User: The target is a PEGA domain-containing protein: MSQITISRRPGGYTDRLRKYHVFVDGAEVGQVGAGHSVTTEVDAGRHEVQLTIDWATSPTVTLDLDPAQTGQLYCEPAANPLTALYYSLFARQRYITLRIT

The starting minibinder is: SILARLYDAYRRIRDMLKRRLARARREAGGSPEDEAAIARLERLIEFMKEGMVILRELIRAKRQGNDALIRSYPSEEQMEEMERSFMAALNN

Structure prediction before any mutation:
């Protein structure tokens, strides 16, 4: 049994009162608020993780986990109140950053 | 200035989105897809309004030499890219 943990940057104004929906292999496993973490148990092997809010998303990140490994991911908004329109129109899959730590 | 050009681009995109919203409302058949499209346009228009307020504040801050406020927002290079993208969208 392996795990995936998604941690979100504390602070910041963008989306501060909203949570990002966390999807692993296309299934919602939780929601992560600013300064919080979500952990879910998964099988060893390859998994795809993506976060969403409204119609905007993060990139899809692929993990390849060993047995008993915890994959650590970190997220934050790339958009701020000025740039939110730009990302929503032209780069909606980059609205949230998501990276392996 | 890039701030003034970006403000004008925001205003033009807002007006375009309002026209698309009006059309979407006229053509809606009540399906969930139609409702989602309308909600998306409404949210985008609200982003425009918020961005235009911020751009007005940045224009005032630049005139007053308030560099701290200006540094908290995108670089001039990013704003030029944004303006180019918006203008390209208006021409399509």
């Amino acid at each position: 049994m392996s795990q995936i943990t998604i941690s979100r940057r504390p602070g910041g104004y963008t989306d501060r009162l909203r949570k990002y929906h966390v999807f692993v292999d296309g299934a919602e496993v939780g929601q992560v608020g600013a300064g919080h973490s979500v952990t879910t148990e998964v099988d060893a092997g390859r998994h795809e993780v993506q976060l969403t809010i409204d119609w905007a998303t993060s990139p899809t990140v692929t993990l390849d986990l060993d047995p008993a490994q915890t994959g650590q991911l970190y997220c934050e908004p790339a958009a701020n109140p000025l740039t939110a329109l730009y990302y929503s129109l032209f780069a909606r899959q980059r609205y949230i950053t998501l990276r392996i730590t | 200035s890039i701030l003034a050009r970006l403000y004008d681009a925001y205003r033009r995109i807002r007006d375009m989105l309002k026209r698309r919203l009006a059309r979407a409302r006229r053509e809606a058949g009540g399906s969930p897809e139609d409702e989602a499209a309308i909600a998306r346009l409404e949210r985008l228009i609200e982003f425009m309004k918020e961005g235009m307020v911020i751009l007005r504040e940045l224009i005032r801050a630049k005139r007053q030499g308030n560099d701290a406020l200006i540094r908290s927002y995108p670089s001039e290079e990013q704003m030029e890219e944004m303006e180019r993208s918006f203008m390209a969208a208006l021409n399509n």

Expert: All structures and binding outcomes here are predictions, with no experimental measurements behind them.

User: What is the net effect of giving the binder glutamine in place of Met82 and serine in place of Ala89?

Expert: A predicted loss in binding against the starting design, our reference. Met82 lies against target Thr83 and Tyr86, and Ala89 against target Phe90. The mutant has no reliable pose, but polar replacements plausibly suit this largely hydrophobic patch less well.

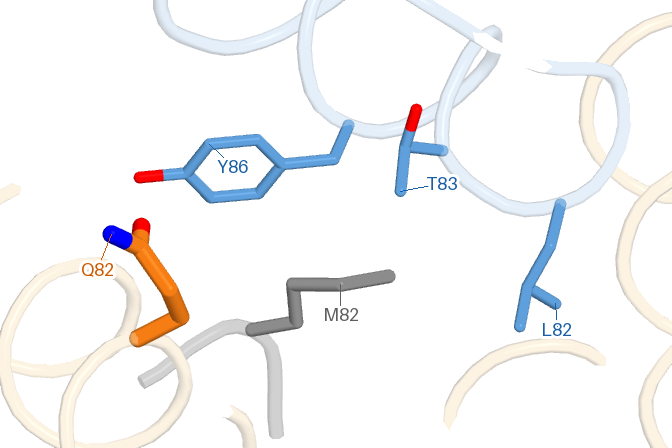
Glutamine (orange) in place of Met82 (gray), overlaid on the reference pose, with target Leu82, Thr83 and Tyr86 in blue. The close-ups each come from a single predicted structure, whose polar contacts are dashed; a bond that most other predictions lack is treated as absent in the text.

User: Does glutamate in place of Arg43, with histidine in place of Gln78, impair binding?

Expert: Yes, predicted binding is impaired. Arg43 rests on target Trp55, near the target's like-charged Arg18, while Gln78 grazes target Thr83 and Tyr87. Reversing the charge might seem helpful, and without a dependable pose the loss goes unexplained.

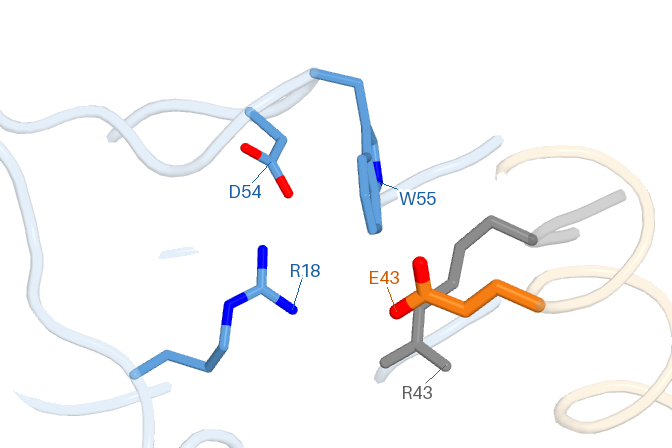
Glutamate in place of Arg43, with target Arg18, Asp54 and Trp55.

User: Does histidine in place of Arg43, with leucine in place of Phe47, leave binding intact?

Expert: No, it impairs modelled binding. Arg43 meets target Trp55, and Phe47 covers target Ala84, Leu85 and Ser88. The mutant cannot be placed confidently, and neither mutation can be blamed alone.

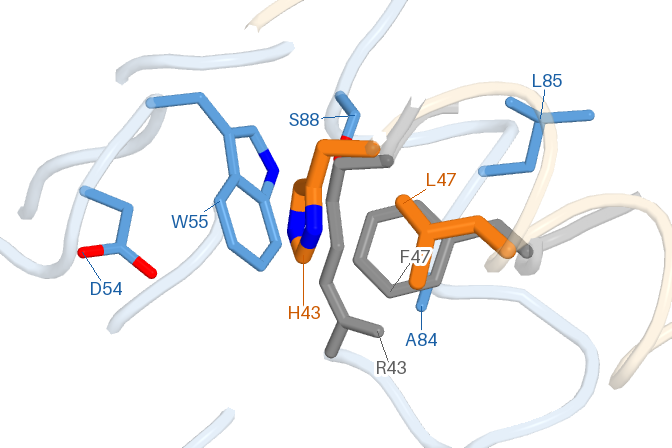
Histidine in place of Arg43 and leucine in place of Phe47, with target Trp55, Ala84, Leu85 and Ser88.

User: How does isoleucine in place of Phe86 fare?

Expert: It is predicted to fare worse. Phe86 sits against target Leu85, Tyr86 and Phe90. Isoleucine's placement is uncertain, but a smaller, branched side chain probably cannot span that surface as the ring does.

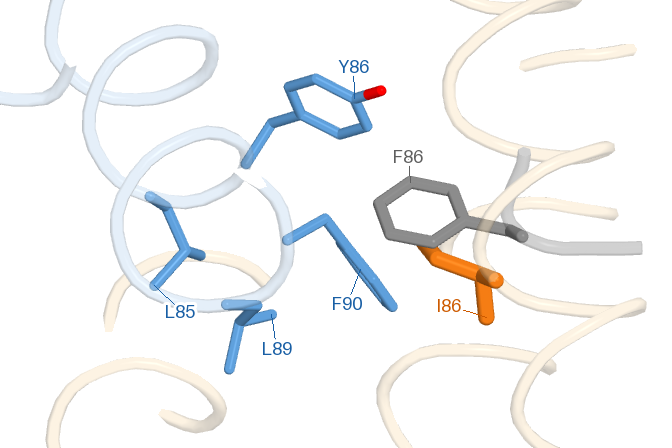
Isoleucine in place of Phe86, with target Leu85, Tyr86, Leu89 and Phe90.

User: What is the net effect of lysine in place of Ile54?

Expert: A loss in computed binding. Ile54 touches target Pro81 and Leu82, both nonpolar loop residues. No clear pose emerges for the mutant, though a charge would presumably find little compensation there.

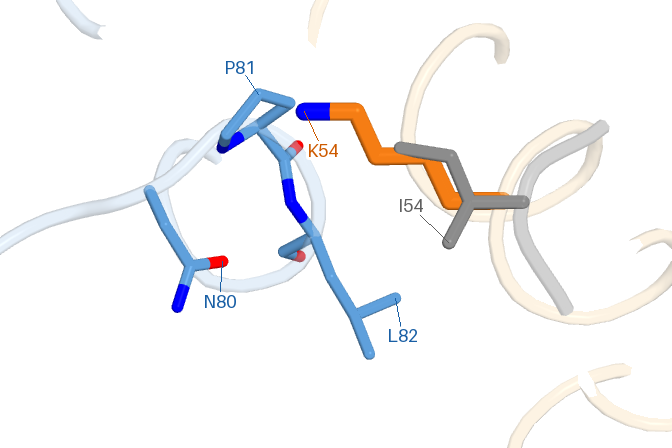
Lysine in place of Ile54, overlaid on the reference pose, with target Asn80, Pro81 and Leu82.

User: Does valine in place of Leu44, with glutamine in place of Ser85, impair binding?

Expert: Yes, binding is expected to weaken. Leu44 reaches target Trp55, Leu85 and Leu89, and Ser85 fits against target Tyr86 and Phe90. Valine may fall short or glutamine may crowd the rings, but there is no trustworthy pose to tell.

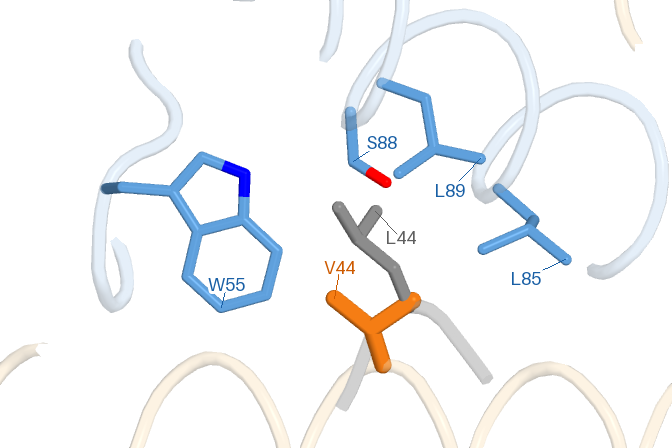
Valine in place of Leu44, with target Trp55, Leu85, Ser88 and Leu89.

User: Does asparagine in place of Ser85, alone, leave binding intact?

Expert: No, predicted binding declines. The new contacts are uncertain, but the result suggests that the space beside target Tyr86 and Phe90 suits a small serine better than a bulkier amide.

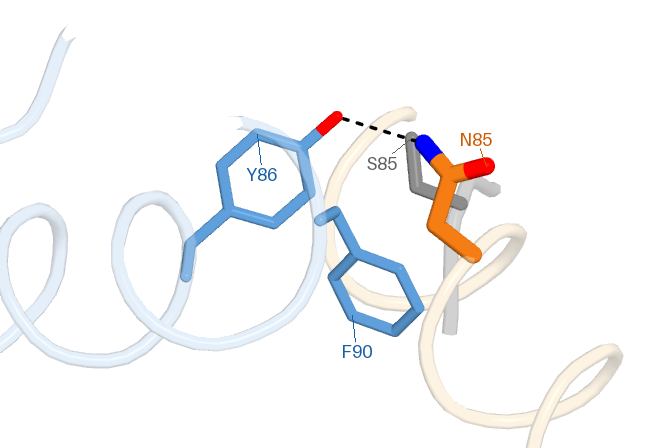
Asparagine in place of Ser85, with target Tyr86 and Phe90.

User: How does the mutant with leucine in place of Phe47 and valine in place of Ile54 fare?

Expert: It fares better in the predictions and becomes the reference. Leu47 keeps target Ala84 and Leu85 but gives up Ser88, while Val54 touches target Pro81 and Leu82 as isoleucine does. These contacts do not explain the gain.

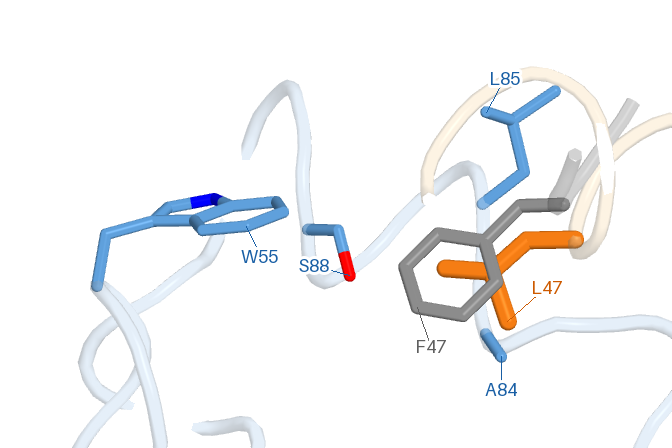
Leucine in place of Phe47, with target Trp55, Ala84, Leu85 and Ser88.

User: What is the net effect of methionine in place of both Arg40 and Gly51?

Expert: A large predicted loss. Arg40 leans on target Trp55, and Gly51 just brushes target Pro81 and Leu82. With no reliable pose, one possibility is that a long side chain at position 51 obstructs that loop, although replacing Arg40 may also matter.

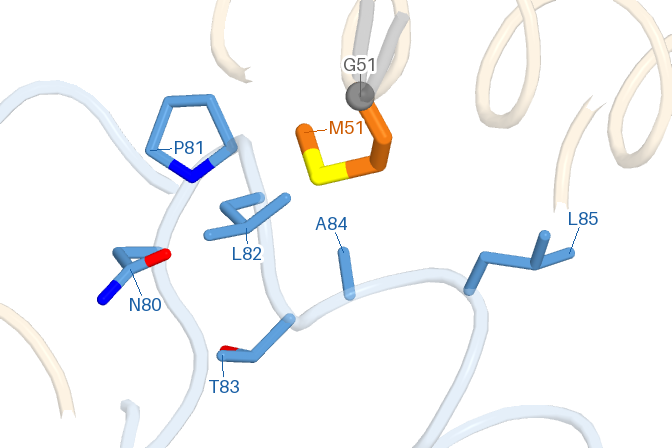
Methionine in place of Gly51, overlaid on the reference pose, with target Asn80 through Leu85.

User: Does lysine in place of both Arg43 and Leu58 impair binding?

Expert: Yes, modelled binding is severely impaired. Arg43 contacts target Trp55, and Leu58 skims target Leu82. The mutant's arrangement is unresolved. Losing arginine's flat guanidinium group or adding a charge near the target leucine could each be costly.

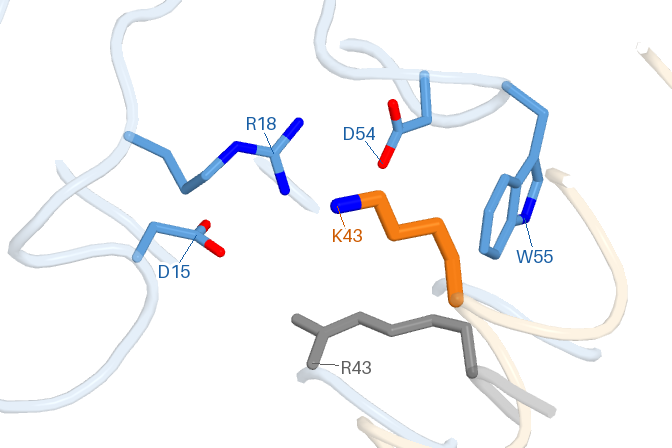
Lysine in place of Arg43, with target Asp15, Arg18, Asp54 and Trp55.

User: Does alanine in place of Pro74, with leucine in place of Ala89, leave binding intact?

Expert: Yes, and predicted binding improves, so both mutations join the reference. Ala74 touches target Leu82 and Thr83 more lightly than proline does, and the backbone of binder Tyr73 gains a hydrogen bond to target Asn80. Binder Leu89 keeps the contact with target Phe90. A freer loop or fuller coverage of that ring could be responsible.

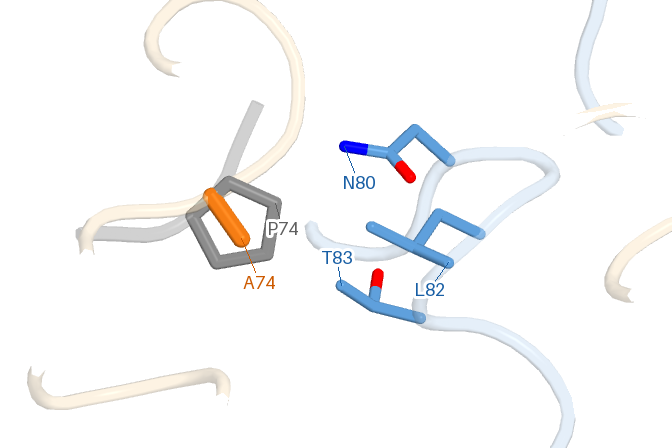
Alanine in place of Pro74, with target Asn80, Leu82 and Thr83.

User: How does phenylalanine in place of Leu47 fare?

Expert: It is predicted to fare better and is carried forward. The restored ring keeps target Ala84 and Leu85 and adds Ser88 and Tyr95, apparently filling the site more fully. This hints that Val54 drives the earlier paired gain, though the background differs.

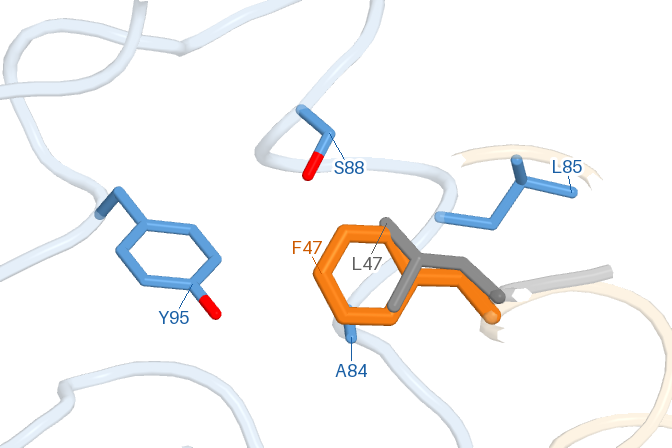
Phenylalanine in place of Leu47, with target Ala84, Leu85, Ser88 and Tyr95.

User: What is the net effect of glutamine in place of Arg43?

Expert: A large loss in computed binding. In this reference, Arg43 forms a salt bridge with target Asp15 and rests on Trp55. Neutral glutamine touches target Asp54 and Trp55 but cannot make the bridge, and binder Leu44 loses Trp55. Arginine's interactions seem to outweigh any repulsion from target Arg18.

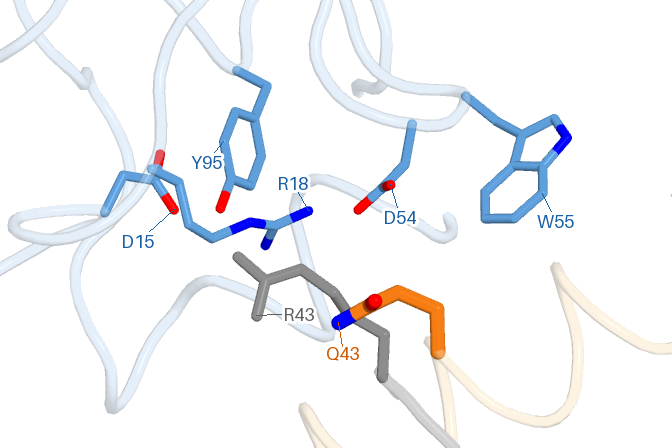
Glutamine in place of Arg43, with target Asp15, Arg18, Asp54 and Trp55.

User: Does glutamate in place of Arg43, with lysine in place of Tyr73, impair binding?

Expert: Yes, predicted binding falls sharply. Glu43 keeps target Trp55 but loses the Asp15 bridge, while Lys73 preserves tyrosine's contacts with target Asn80 and Leu82. Binder Arg40 and Leu44 leave Trp55, and binder Phe47 loses target Tyr95. Arg40 instead hydrogen-bonds to target Ser88, near the target's like-charged Arg92. The charge reversal is a plausible cause, but it is not isolated.

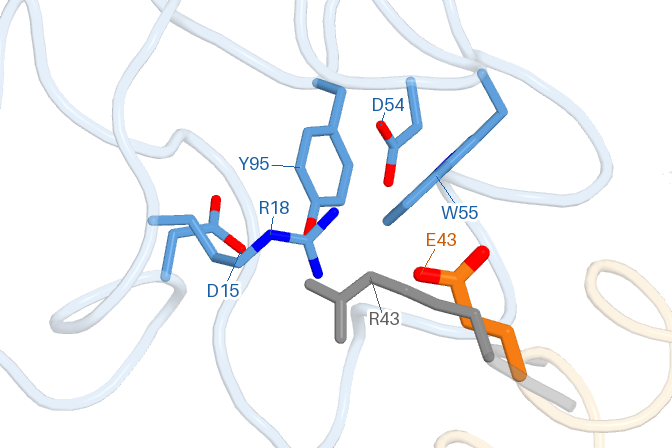
Glutamate in place of Arg43, with target Asp15, Arg18, Asp54, Trp55 and Tyr95.

User: Does aspartate in place of Phe47 leave binding intact?

Expert: No, it greatly impairs modelled binding. Aspartate still meets target Ala84 and Leu85 and hydrogen-bonds to Ser88, but loses Tyr95. Binder Leu44 shifts from target Leu85 to Ser88. The hydrogen bond probably cannot repay the cost of putting a charge on this nonpolar surface.

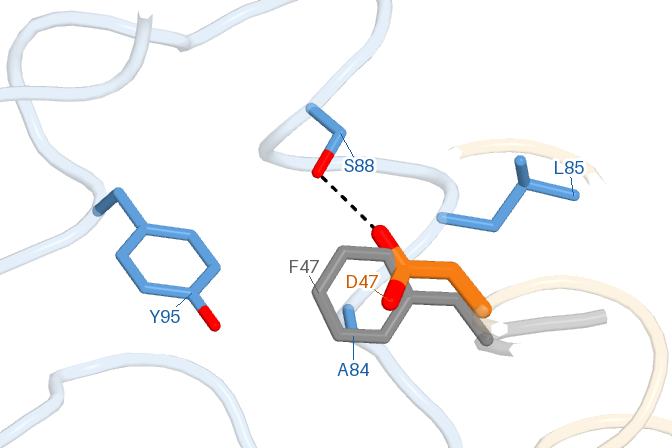
Aspartate in place of Phe47, with target Ala84, Leu85, Ser88 and Tyr95.

User: How does tryptophan in place of Met48, with methionine in place of Val54, fare?

Expert: Far worse, by prediction. Trp48 keeps target Leu85 and adds Leu89, and Met54 keeps target Pro81 and adds Leu82. However, binder Arg43 loses target Asp15 and Trp55, and binder Leu44 loses target Leu89. The added bulk may displace more valuable contacts.

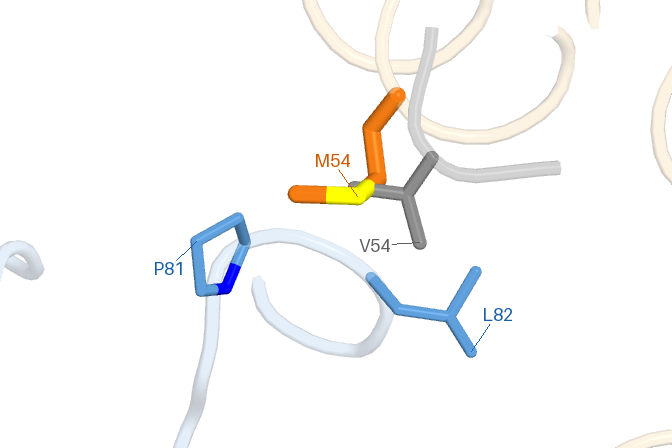
Methionine in place of Val54, with target Pro81 and Leu82.

User: What is the net effect of phenylalanine in place of Leu17 and alanine in place of Met48?

Expert: A predicted gain, making this mutant the reference. Leu17 has no consistent target contact, whereas Phe17 reaches target Leu89. Ala48 only grazes target Leu85, which methionine lies against, and binder Leu44 loses that contact. Alanine may make room for the ring, but their contributions cannot be separated.

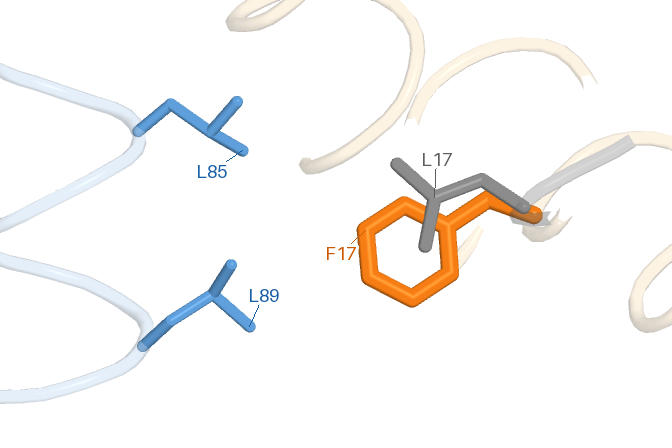
Phenylalanine in place of Leu17, with target Leu85 and Leu89.

User: Which design is best overall?

Expert: The current reference, predicted to bind far better than the start: SILARLYDAYRRIRDMFKRRLARARREAGGSPEDEAAIARLERLIEFAKEGMVVLRELIRAKRQGNDALIRSYASEEQMEEMERSFMALLNN

It carries phenylalanine in place of Leu17, alanine in place of Met48 and Pro74, valine in place of Ile54, and leucine in place of Ala89. Its interface is modelled with confidence.

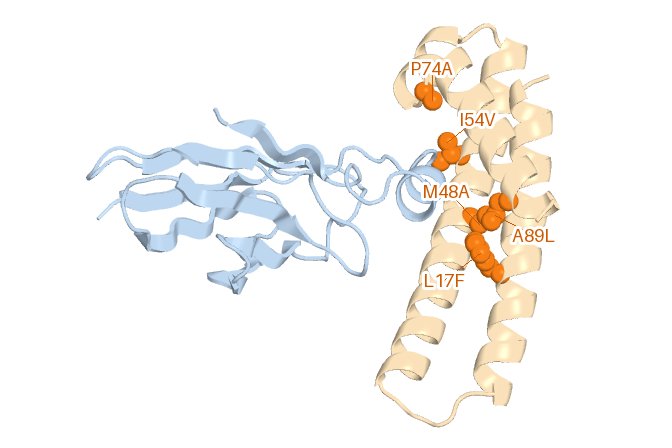
The final complex, with the target pale blue, the binder pale orange and side chains that differ from the start as orange spheres.

User: What does this target want from a binder?

Expert: The predictions favor closely fitted hydrophobic coverage of the target's helix from Thr83 to Phe90. Binder positions 47 and 86 prefer phenylalanine to the alternatives tried, and position 85 prefers a small serine. Binder Met82, Leu89 and Phe17, the last paired with Ala48, extend that coverage, while Val54 and Leu55 meet the target's Pro81 and Leu82.

Alongside, the predictions favor arginine at binder position 43, which bridges to target Asp15 and Asp54 in the final model and joins binder Arg40 and Leu44 on target Trp55. Hydrogen bonds link binder Tyr10 to the target's Leu82 backbone, binder Glu81 to target Tyr86, and the binder's Tyr73 backbone to target Asn80.

They argue against removing Arg43, or placing aspartate at 47 or lysine at 54. Extra bulk at 48, 51 and 54 also looks unfavorable, though that evidence comes only from paired mutations.